Designing a minibinder for RNA 2',3'-cyclic phosphodiesterase

The target is RNA 2',3'-cyclic phosphodiesterase from a Bacillota bacterium.

Target sequence: MRLFFALPLPSHVQAELATCQKIWSKTVTNVKWVKEENIHLTLKFLGEVSANQLKQVAAAARPALAGYHPFTIRVNRAGVFPHLQRAHILWVGLEDHNNMLTKLQRDLEKHLASLGFPYDTRSFTPHLTLGRLRQPTRIKLPVLPVDNLVIPVSNVVLYESILNPQGPVYRQLLRIELQ

Starting binder: MSDAEELDRLIDRFDRRGYLAPSSAEYKRSQRGGGRRSLARTADLLYQFLNDEDASDAAYEARDAIWDLVERLR

Predicted structure:
């Protein structure tokens, strides 16, 4: 199974981001836009995980999250990966007050590392992918059309990513509520 | 390294990293087909089926490598 941990988004947040996608689509071409219901914040990509490991993954994630209470993050910028000269991904970034999301993500990484999932030493850049360029493209960064979009962080979900011809389908395998 | 050998190496790397669905085995086999057009089609399909949830430098390097092959084969 191809697994990843992510923050799910409320449907009203996804609808605001879909409006952003429509605005950007007028000036950024050759983009495969992420389906509204698929917009999320990835915390950790695990890659291929056997069914036998699923229970261990869940058991590692729960203690990593146990010390966290619900908090909020806020959309604050547009961005691309890896860079504007050869962009693959168009996204919106988040303001992470007191580094709460970054701390949560790093604790999750640490606990999963004990199971042999590689610890990513790179800086965590929290983002919401809105579109994937059909080919690597030089672009100008579009203007962020949303103001003060606040996202509640109250749970973390383990998703299975199922590839099919119409695009990825995400299935929730586990939901961990913050206390 | 030939274009066919490079494509084969990239498919193997992507498969090991979980970037390909289990149903993508046919795309791996199709890269061994005939001429340049078959290789170009296979490389383009491989690029379209990459998993974007991995934001590592290695993932972007892999995406760039397959795209460079796609451009060369066009």
């Amino acid at each position: 199974m191809r697994l990843f941990f992510a923050l799910p988004l409320p449907s009203h947040v996804q609808a605001e981001l879909a409006t952003c996608q429509k605005i950007w689509s007028k000036t950024v071409t050759n983009v495969k836009w992420v389906k509204e219901e698929n917009i999320h914040l990835t915390l950790k990509f695990l890659g291929e995980v056997s069914a036998n490991q699923l229970k261990q993954v869940a058991a590692a994630a729960r203690p990593a999250l146990a010390g966290y209470h619900p908090f909020t993050i806020r959309v604050n910028r547009a961005g691309v990966f890896p860079h504007l000269q050869r962009a693959h991904i168009l996204w919106v970034g988040l303001e992470d007050h007191n580094n709460m999301l970054t701390k949560l993500q790093r604790d999750l990484e640490k606990h999963l590392a004990s199971l042999g999932f590689p610890y990513d030493t790179r800086s965590f850049t929290p983002h919401l992918t809105l579109g994937r360029l059909r080919q690597p493209t030089r672009i100008k960064l579009p203007v962020l059309p949303v103001d003060n979009l606040v996202i509640p962080v109250s749970n973390v979900v383990l998703y299975e990513s199922i590839l099919n011809p119409q695009g990825p389908v995400y299935r929730q395998l586990l939901r961990i509520e913050l206390q | 390294m030939s274009d066919a050998e490079e494509l084969d190496r990239l498919i193997d790397r992507f498969d090991r990293r979980g970037y390909l669905a289990p149903s993508s085995a046919e795309y791996k086999r199709s890269q061994r087909g005939g001429g340049r057009r078959s290789l170009a089609r296979t490389a383009d399909l491989l690029y379209q089926f990459l998993n974007d949830e991995d934001a590592s430098d290695a993932a972007y390097e892999a995406r760039d490598a397959i795209w460079d092959l796609v451009e060369r084969l066009r």

Every structure and effect described here is a computational prediction, evaluated at the binding interface rather than measured.

Our first candidate carries G18→W, Y47→H, R63→S and W67→S, and predicted affinity falls. In the starting binder, Y47 hydrogen-bonds to the target's H88 and rests against P136, R63 also leans on H88, and W67 covers the target's Q135 and P136. Loop residue G18 only grazes the target. The candidate cannot be placed reliably, so its contacts are unknown. Shrinking these helix side chains plausibly removes useful surface, but we cannot single out one mutation.

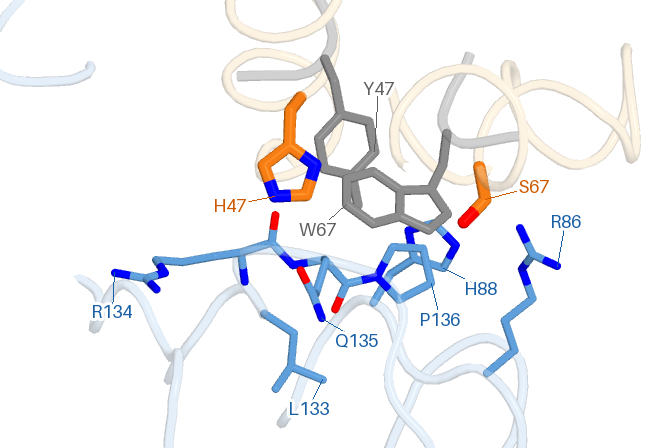
W67→S and Y47→H, laid onto the earlier pose near target H88, Q135 and P136, with old side chains gray, new ones orange and target residues blue. These views use one predicted model apiece and draw its polar contacts as dashes; some don't hold up in repeat predictions, and the text doesn't count them.

Next comes D64→N, in helix 4. Predicted affinity is lower. The aspartate forms a salt bridge with the target's R86 and a hydrogen bond with its H88. Asparagine has nearly the same shape but no charge, and with it the model finds no dependable binding arrangement. We can infer that the negative charge matters here.

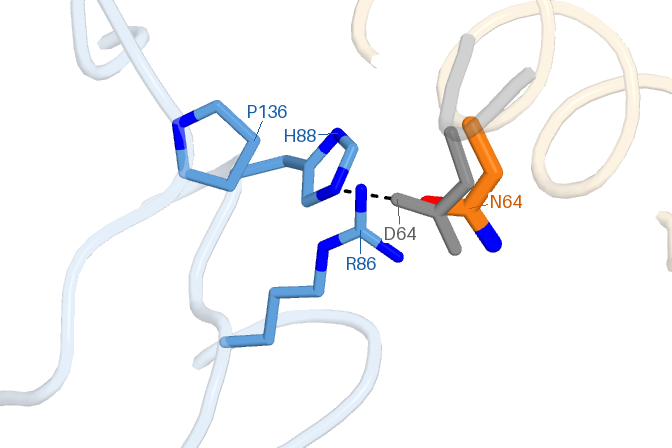
D64→N beside target R86, H88 and P136.

With Y19→M and Y47→L together, predicted affinity falls, and the binder's placement is again uncertain. Y19, in a loop, only brushes the target's F45, while leucine at 47 cannot make the tyrosine's hydrogen bond to target H88. Both candidates that replace Y47 fare poorly, which casts suspicion on that position, although neither changes it alone.

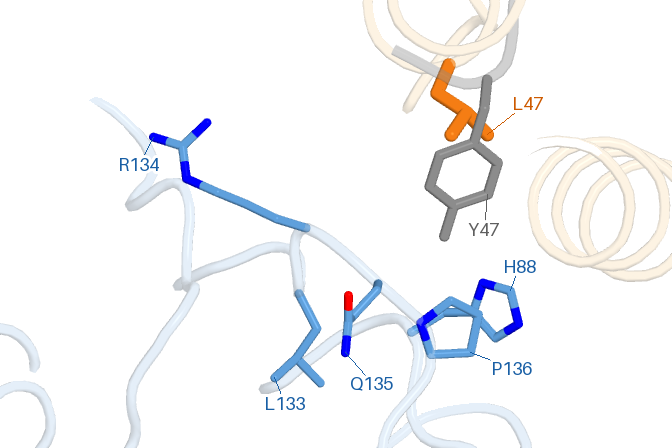
Y47→L near target H88, R134 and P136.

Now take Y60→I, in helix 4, which leaves predicted affinity about the same. The tyrosine lies against the target's F81, P82 and I89. Isoleucine keeps F81 and P82 and touches H88 in place of I89. This largely nonpolar patch seems content with a smaller, nonaromatic partner. The starting binder remains our working design.

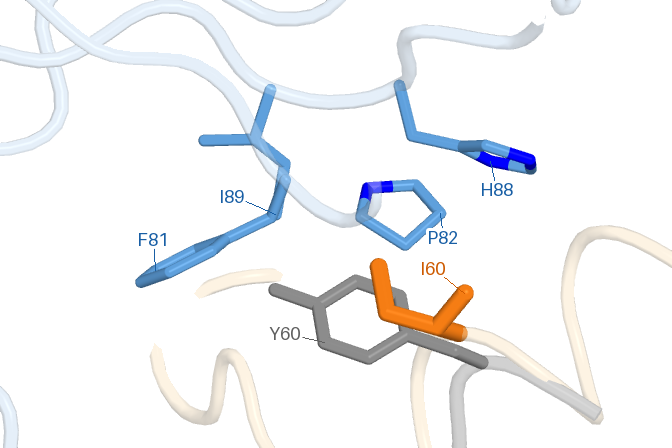
Y60→I against target F81, P82, H88 and I89.

The next candidate is R63→K, on the same helix, and predicted affinity rises. Lysine sits against the target's H88 as arginine did, and it comes close to the target's R132, a like charge that would hardly help. The gains appear elsewhere. The binder's N51 now hydrogen-bonds to the backbone of target L133, and its D57 meets target I89 and hydrogen-bonds to T129, although binder Y60 loses I89. Perhaps the slimmer side chain lets its neighbors settle more favorably. K63 enters the working design.

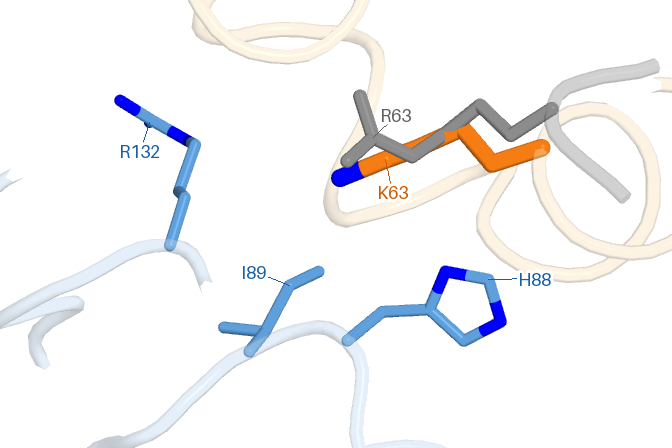
R63→K with target H88, I89 and R132.

For D52→N, in helix 3, predicted affinity is essentially unchanged. In the working design, the aspartate forms a salt bridge with the target's K32. Asparagine stays against that lysine and hydrogen-bonds to it instead. The substitution that was costly at 64 is thus tolerated here, apparently because a neutral polar contact suffices. We keep D52.

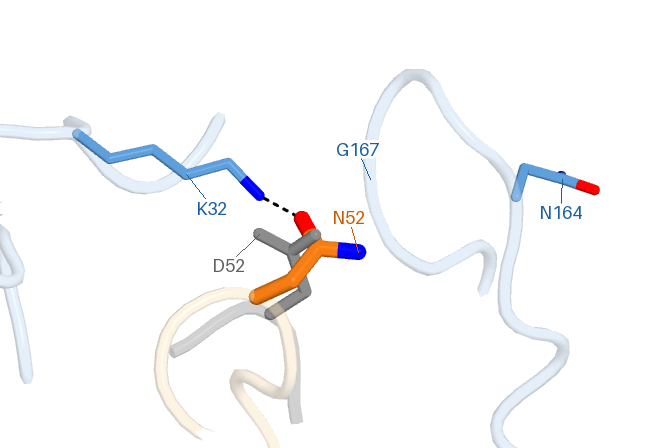
D52→N near target K32, N164 and G167.

Now we combine S56→D, A58→G and A59→N, in the loop before helix 4, with Y60→I. Predicted affinity is higher. Where the serine only skimmed the target's I89 and R132, D56 lies against its F45. G58 keeps alanine's backbone hydrogen bond to target R122, and N59 remains at the fringe of that residue. I60 adds target H88 and I89 to the tyrosine's contacts with F81 and P82, while binder K63 lets go of H88.

Nearby, the binder's A55 gains contact with target F4 and a backbone hydrogen bond to T42, and the backbone of binder D54 bonds to target Y170. Since Y60→I made little difference alone, a reseated loop is a reasonable explanation, but no single mutation can take the credit. All four go into the working design.

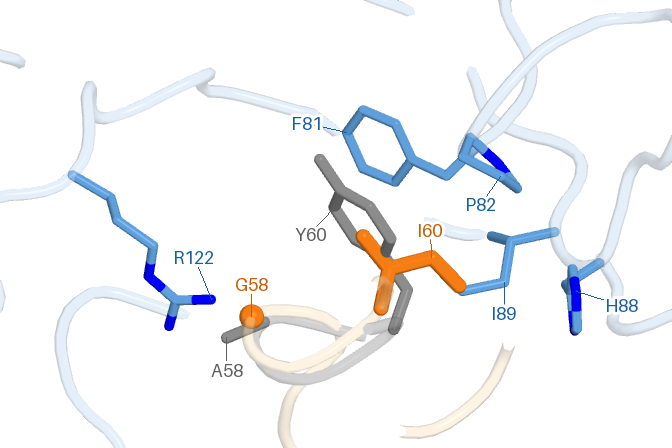
Y60→I and A58→G with target F81, P82, H88, I89 and R122.

Over in helix 2, A25→V leaves predicted affinity roughly level. Neither side chain makes a lasting contact with the target, so the extra bulk has no obvious partner there. The alanine stays.

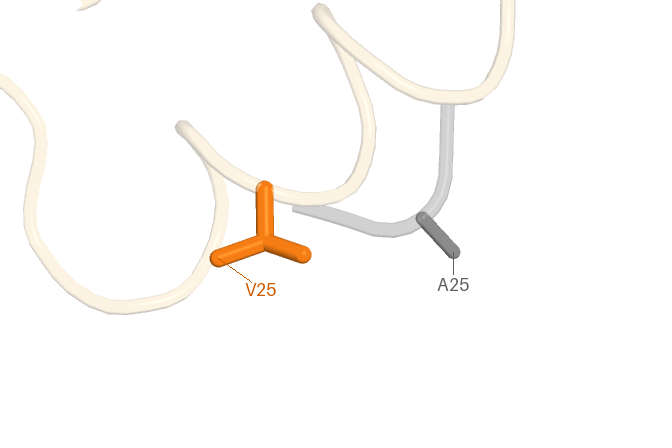
A25→V, with the old binder laid onto the new pose and no target residue close enough to draw.

Also in helix 2 is K28→I, and predicted affinity rises. Neither lysine nor isoleucine holds a steady contact with the target, yet the interface shifts. The backbone of binder N51 gains a hydrogen bond to target R132, and binder E53 settles against L163. In exchange, E53 loses a salt bridge to target R2, binder D54 its bond to Y170, and binder A55 its contact with F45. The effect is presumably indirect, perhaps through the binder's own fold. We carry I28 forward.

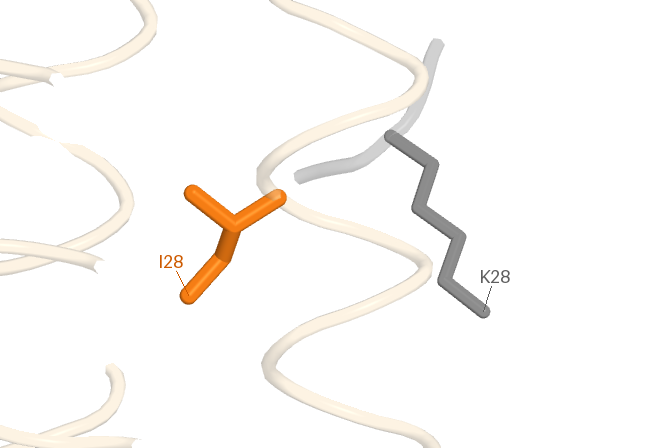
K28→I, with the old binder laid onto the new pose and no target residue in range.

The following candidate makes S24→T, A55→D, D56→S and I60→Y. Predicted affinity is lower. In the loop, A55 fits against the target's F4 and Y170, with its backbone bonded to T42. Aspartate gives up F4 and T42, touches F45, and makes a salt bridge to target R2 and hydrogen bonds to S161 and Y170. S56 still meets target F45, Y60 loses target H88 and I89, and T24 loses the serine's faint touch on L163. The backbone bond from binder D54 to target R132 also disappears.

The new polar contacts look attractive, but they may not repay the cost of putting a charge among aromatic rings. That is only a possibility, since the mutations come together.

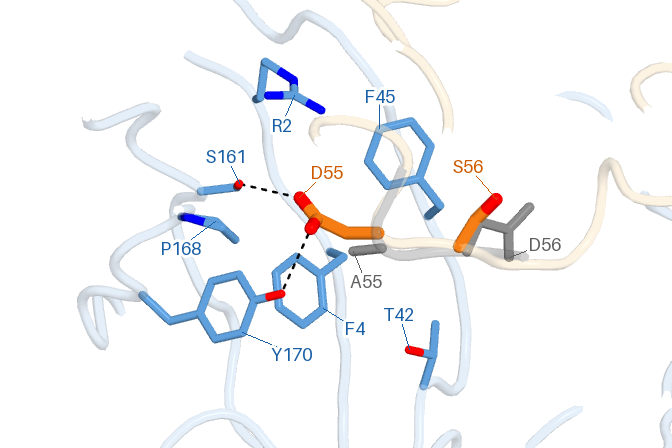
A55→D and D56→S among target R2, F4, T42, F45, S161 and Y170.

With D57→G, in the same loop, predicted affinity falls. The aspartate rests on the target's I89, hydrogen-bonds to T129 and forms a salt bridge with R132. Glycine, with no side chain, keeps none of this. The binder's N51 also loses its backbone bond to R132, and its K63 comes near that arginine's like charge. This single mutation suggests that D57 is an anchor, well suited to a spot offering both a hydroxyl and a positive charge.

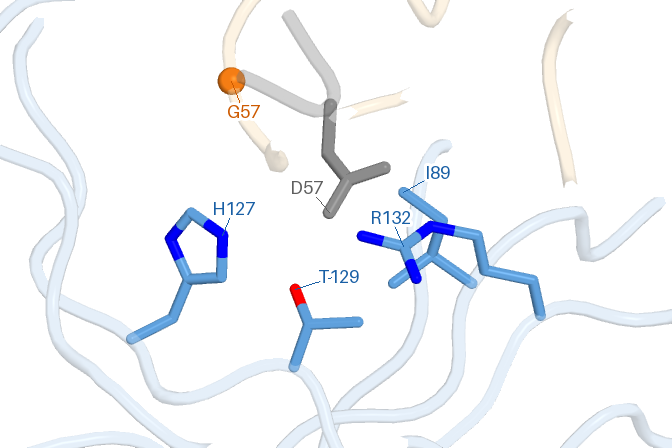
D57→G near target I89, H127, T129 and R132.

Consider L20→W with A21→Q, in the loop before helix 2. Here predicted affinity drops. The leucine only grazes the target's R2, and the much larger tryptophan does no more than graze R2 and L163. Glutamine lies against L163, as alanine did. Elsewhere, binder A55 gains target F45 and binder D57 gains F81 and H127, but binder N51 loses its backbone bond to R132. The added bulk seems to buy little, though this mix of changes does not clearly explain the decline.

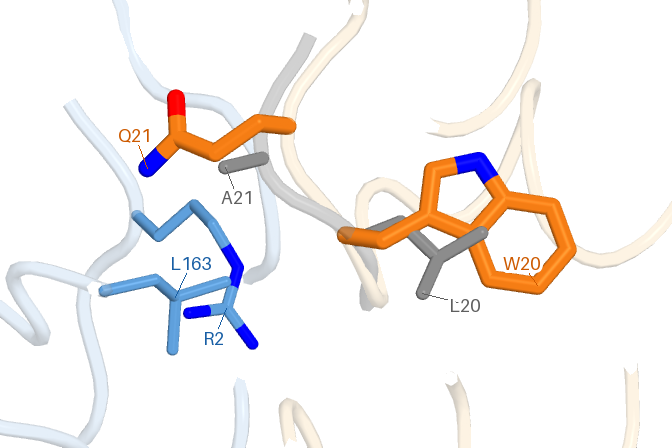
A21→Q and L20→W beside target R2 and L163.

Next are P22→R, in helix 2, and F49→R, in helix 3, and predicted affinity is higher. Neither position engages the target steadily, before or after, so the contacts offer no explanation. The arginines might affect the binder's shape or overall charge, and we cannot separate their contributions. Both join the working design.

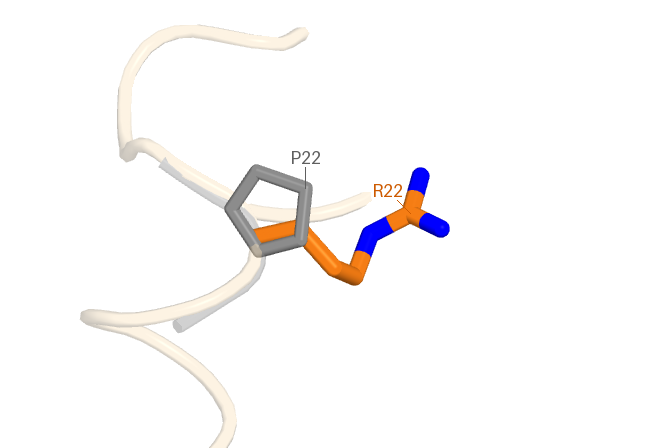
P22→R, with no target residue close enough to draw.

We return to helix 4 with I60→L, and predicted affinity holds about steady. Both side chains cover the target's F81 and P82, with leucine reaching I89 where isoleucine reaches H88. These isomers appear to offer equivalent nonpolar surface, and we retain I60.

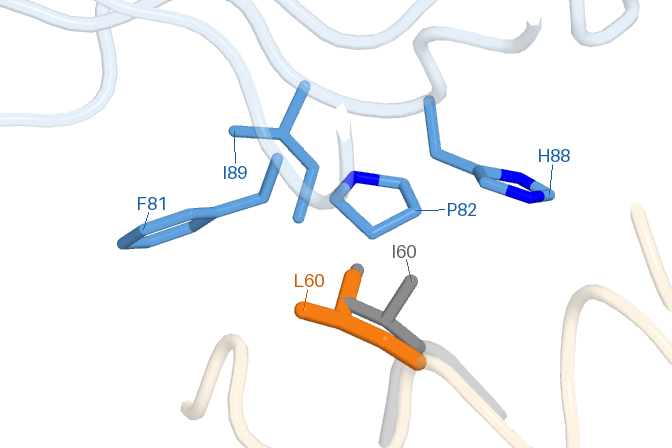
I60→L against target F81, P82, H88 and I89.

At the same position, I60→T also makes little difference to predicted affinity. Threonine is smaller and more polar, but it branches as isoleucine does and touches the same target residues, F81, P82 and H88. Binder A55 and D57 gain contacts with target F45 and T129, respectively, while binder D54 loses its backbone bond to R132. Position 60 looks forgiving, and the working design stays as it is.

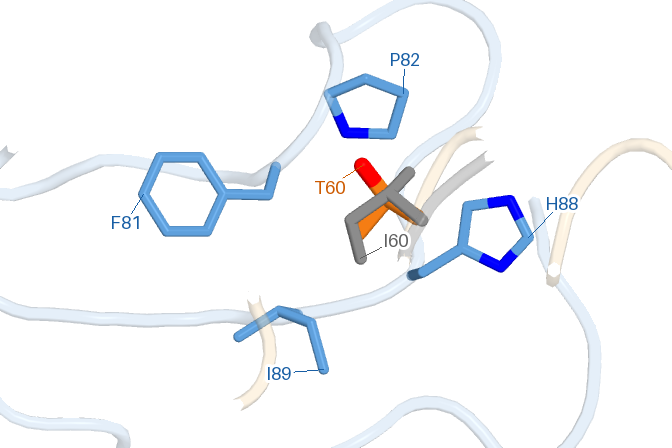
I60→T beside target F81, P82, H88 and I89.

Now E53→P, at the end of helix 3, and predicted affinity falls sharply. The glutamate lies against the target's L163 and bonds to R2 through its backbone. Proline sits instead against target F4 and F45, with a backbone bond to T42. New backbone bonds form from binder Q48 to target K32 and from binder D64 to R86. But binder Y19 and N51 lose their backbone bonds to target R2 and R132, respectively, and binder E71 loses its salt bridge to R86. Proline restricts the backbone and lacks an amide hydrogen, so it probably reshapes this turn and disturbs contacts far from the mutation.

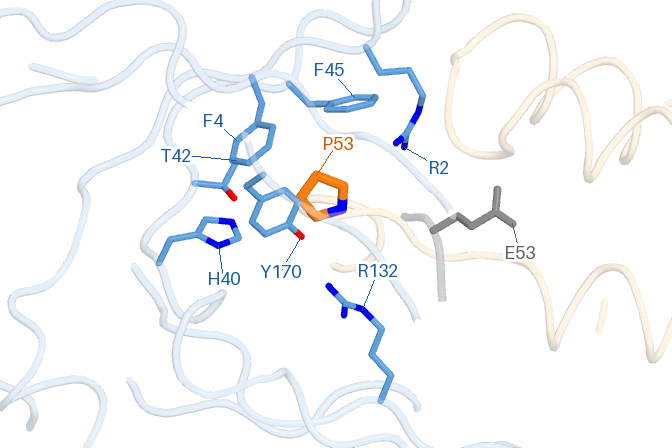
E53→P, with the old binder laid onto the new pose, near target R2, F4, T42, F45 and R132.

With D68→N, in helix 4, predicted affinity stays about where it was. The aspartate's salt bridge to the target's R86 becomes a hydrogen bond. Binder D64 and E71 also pair with R86 in the working design, which may be why this charge can be spared. We keep D68.

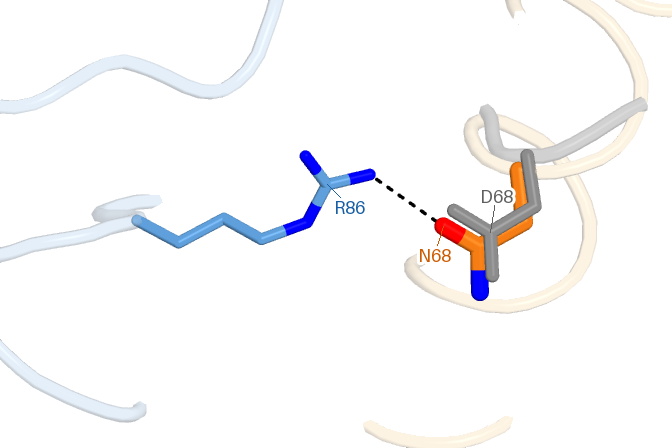
D68→N beside target R86.

The best design overall carries P22→R, K28→I, F49→R, S56→D, A58→G, A59→N, Y60→I and R63→K. Its predicted affinity is far higher than that of the starting binder, and its interface is modelled with confidence.

Final binder: MSDAEELDRLIDRFDRRGYLARSSAEYIRSQRGGGRRSLARTADLLYQRLNDEDADDGNIEAKDAIWDLVERLR

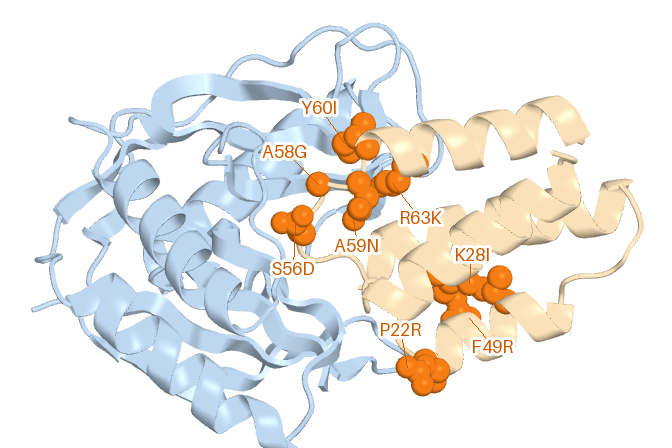
The whole final complex, with the target pale blue, the binder pale orange and the side chains that differ from the start as orange spheres.

So what does this target want? The predictions favor acidic side chains facing its arginines: binder D57 at target R132 and T129, and binder D64 at target R86 and H88. At binder positions 52 and 68, neutral asparagine serves about as well as aspartate. Position 60 covers the target's F81 and P82 and accepts tyrosine, isoleucine, leucine or threonine. Less certainly, since they were changed only alongside other residues, the predictions favor aromatic Y47 and W67 around target P136, and a small alanine at 55 against target F4.

They also favor preserving the binder's backbone from N51 through G58, which hydrogen-bonds to target R2, T42, R122 and R132. Lysine is preferred to arginine at binder position 63, and I28 and the R22 and R49 pair help without steady target contacts. Above all, the predictions argue against proline at 53, and also against stripping the side chain from 57, neutralizing 64, or enlarging 20 and 21 together.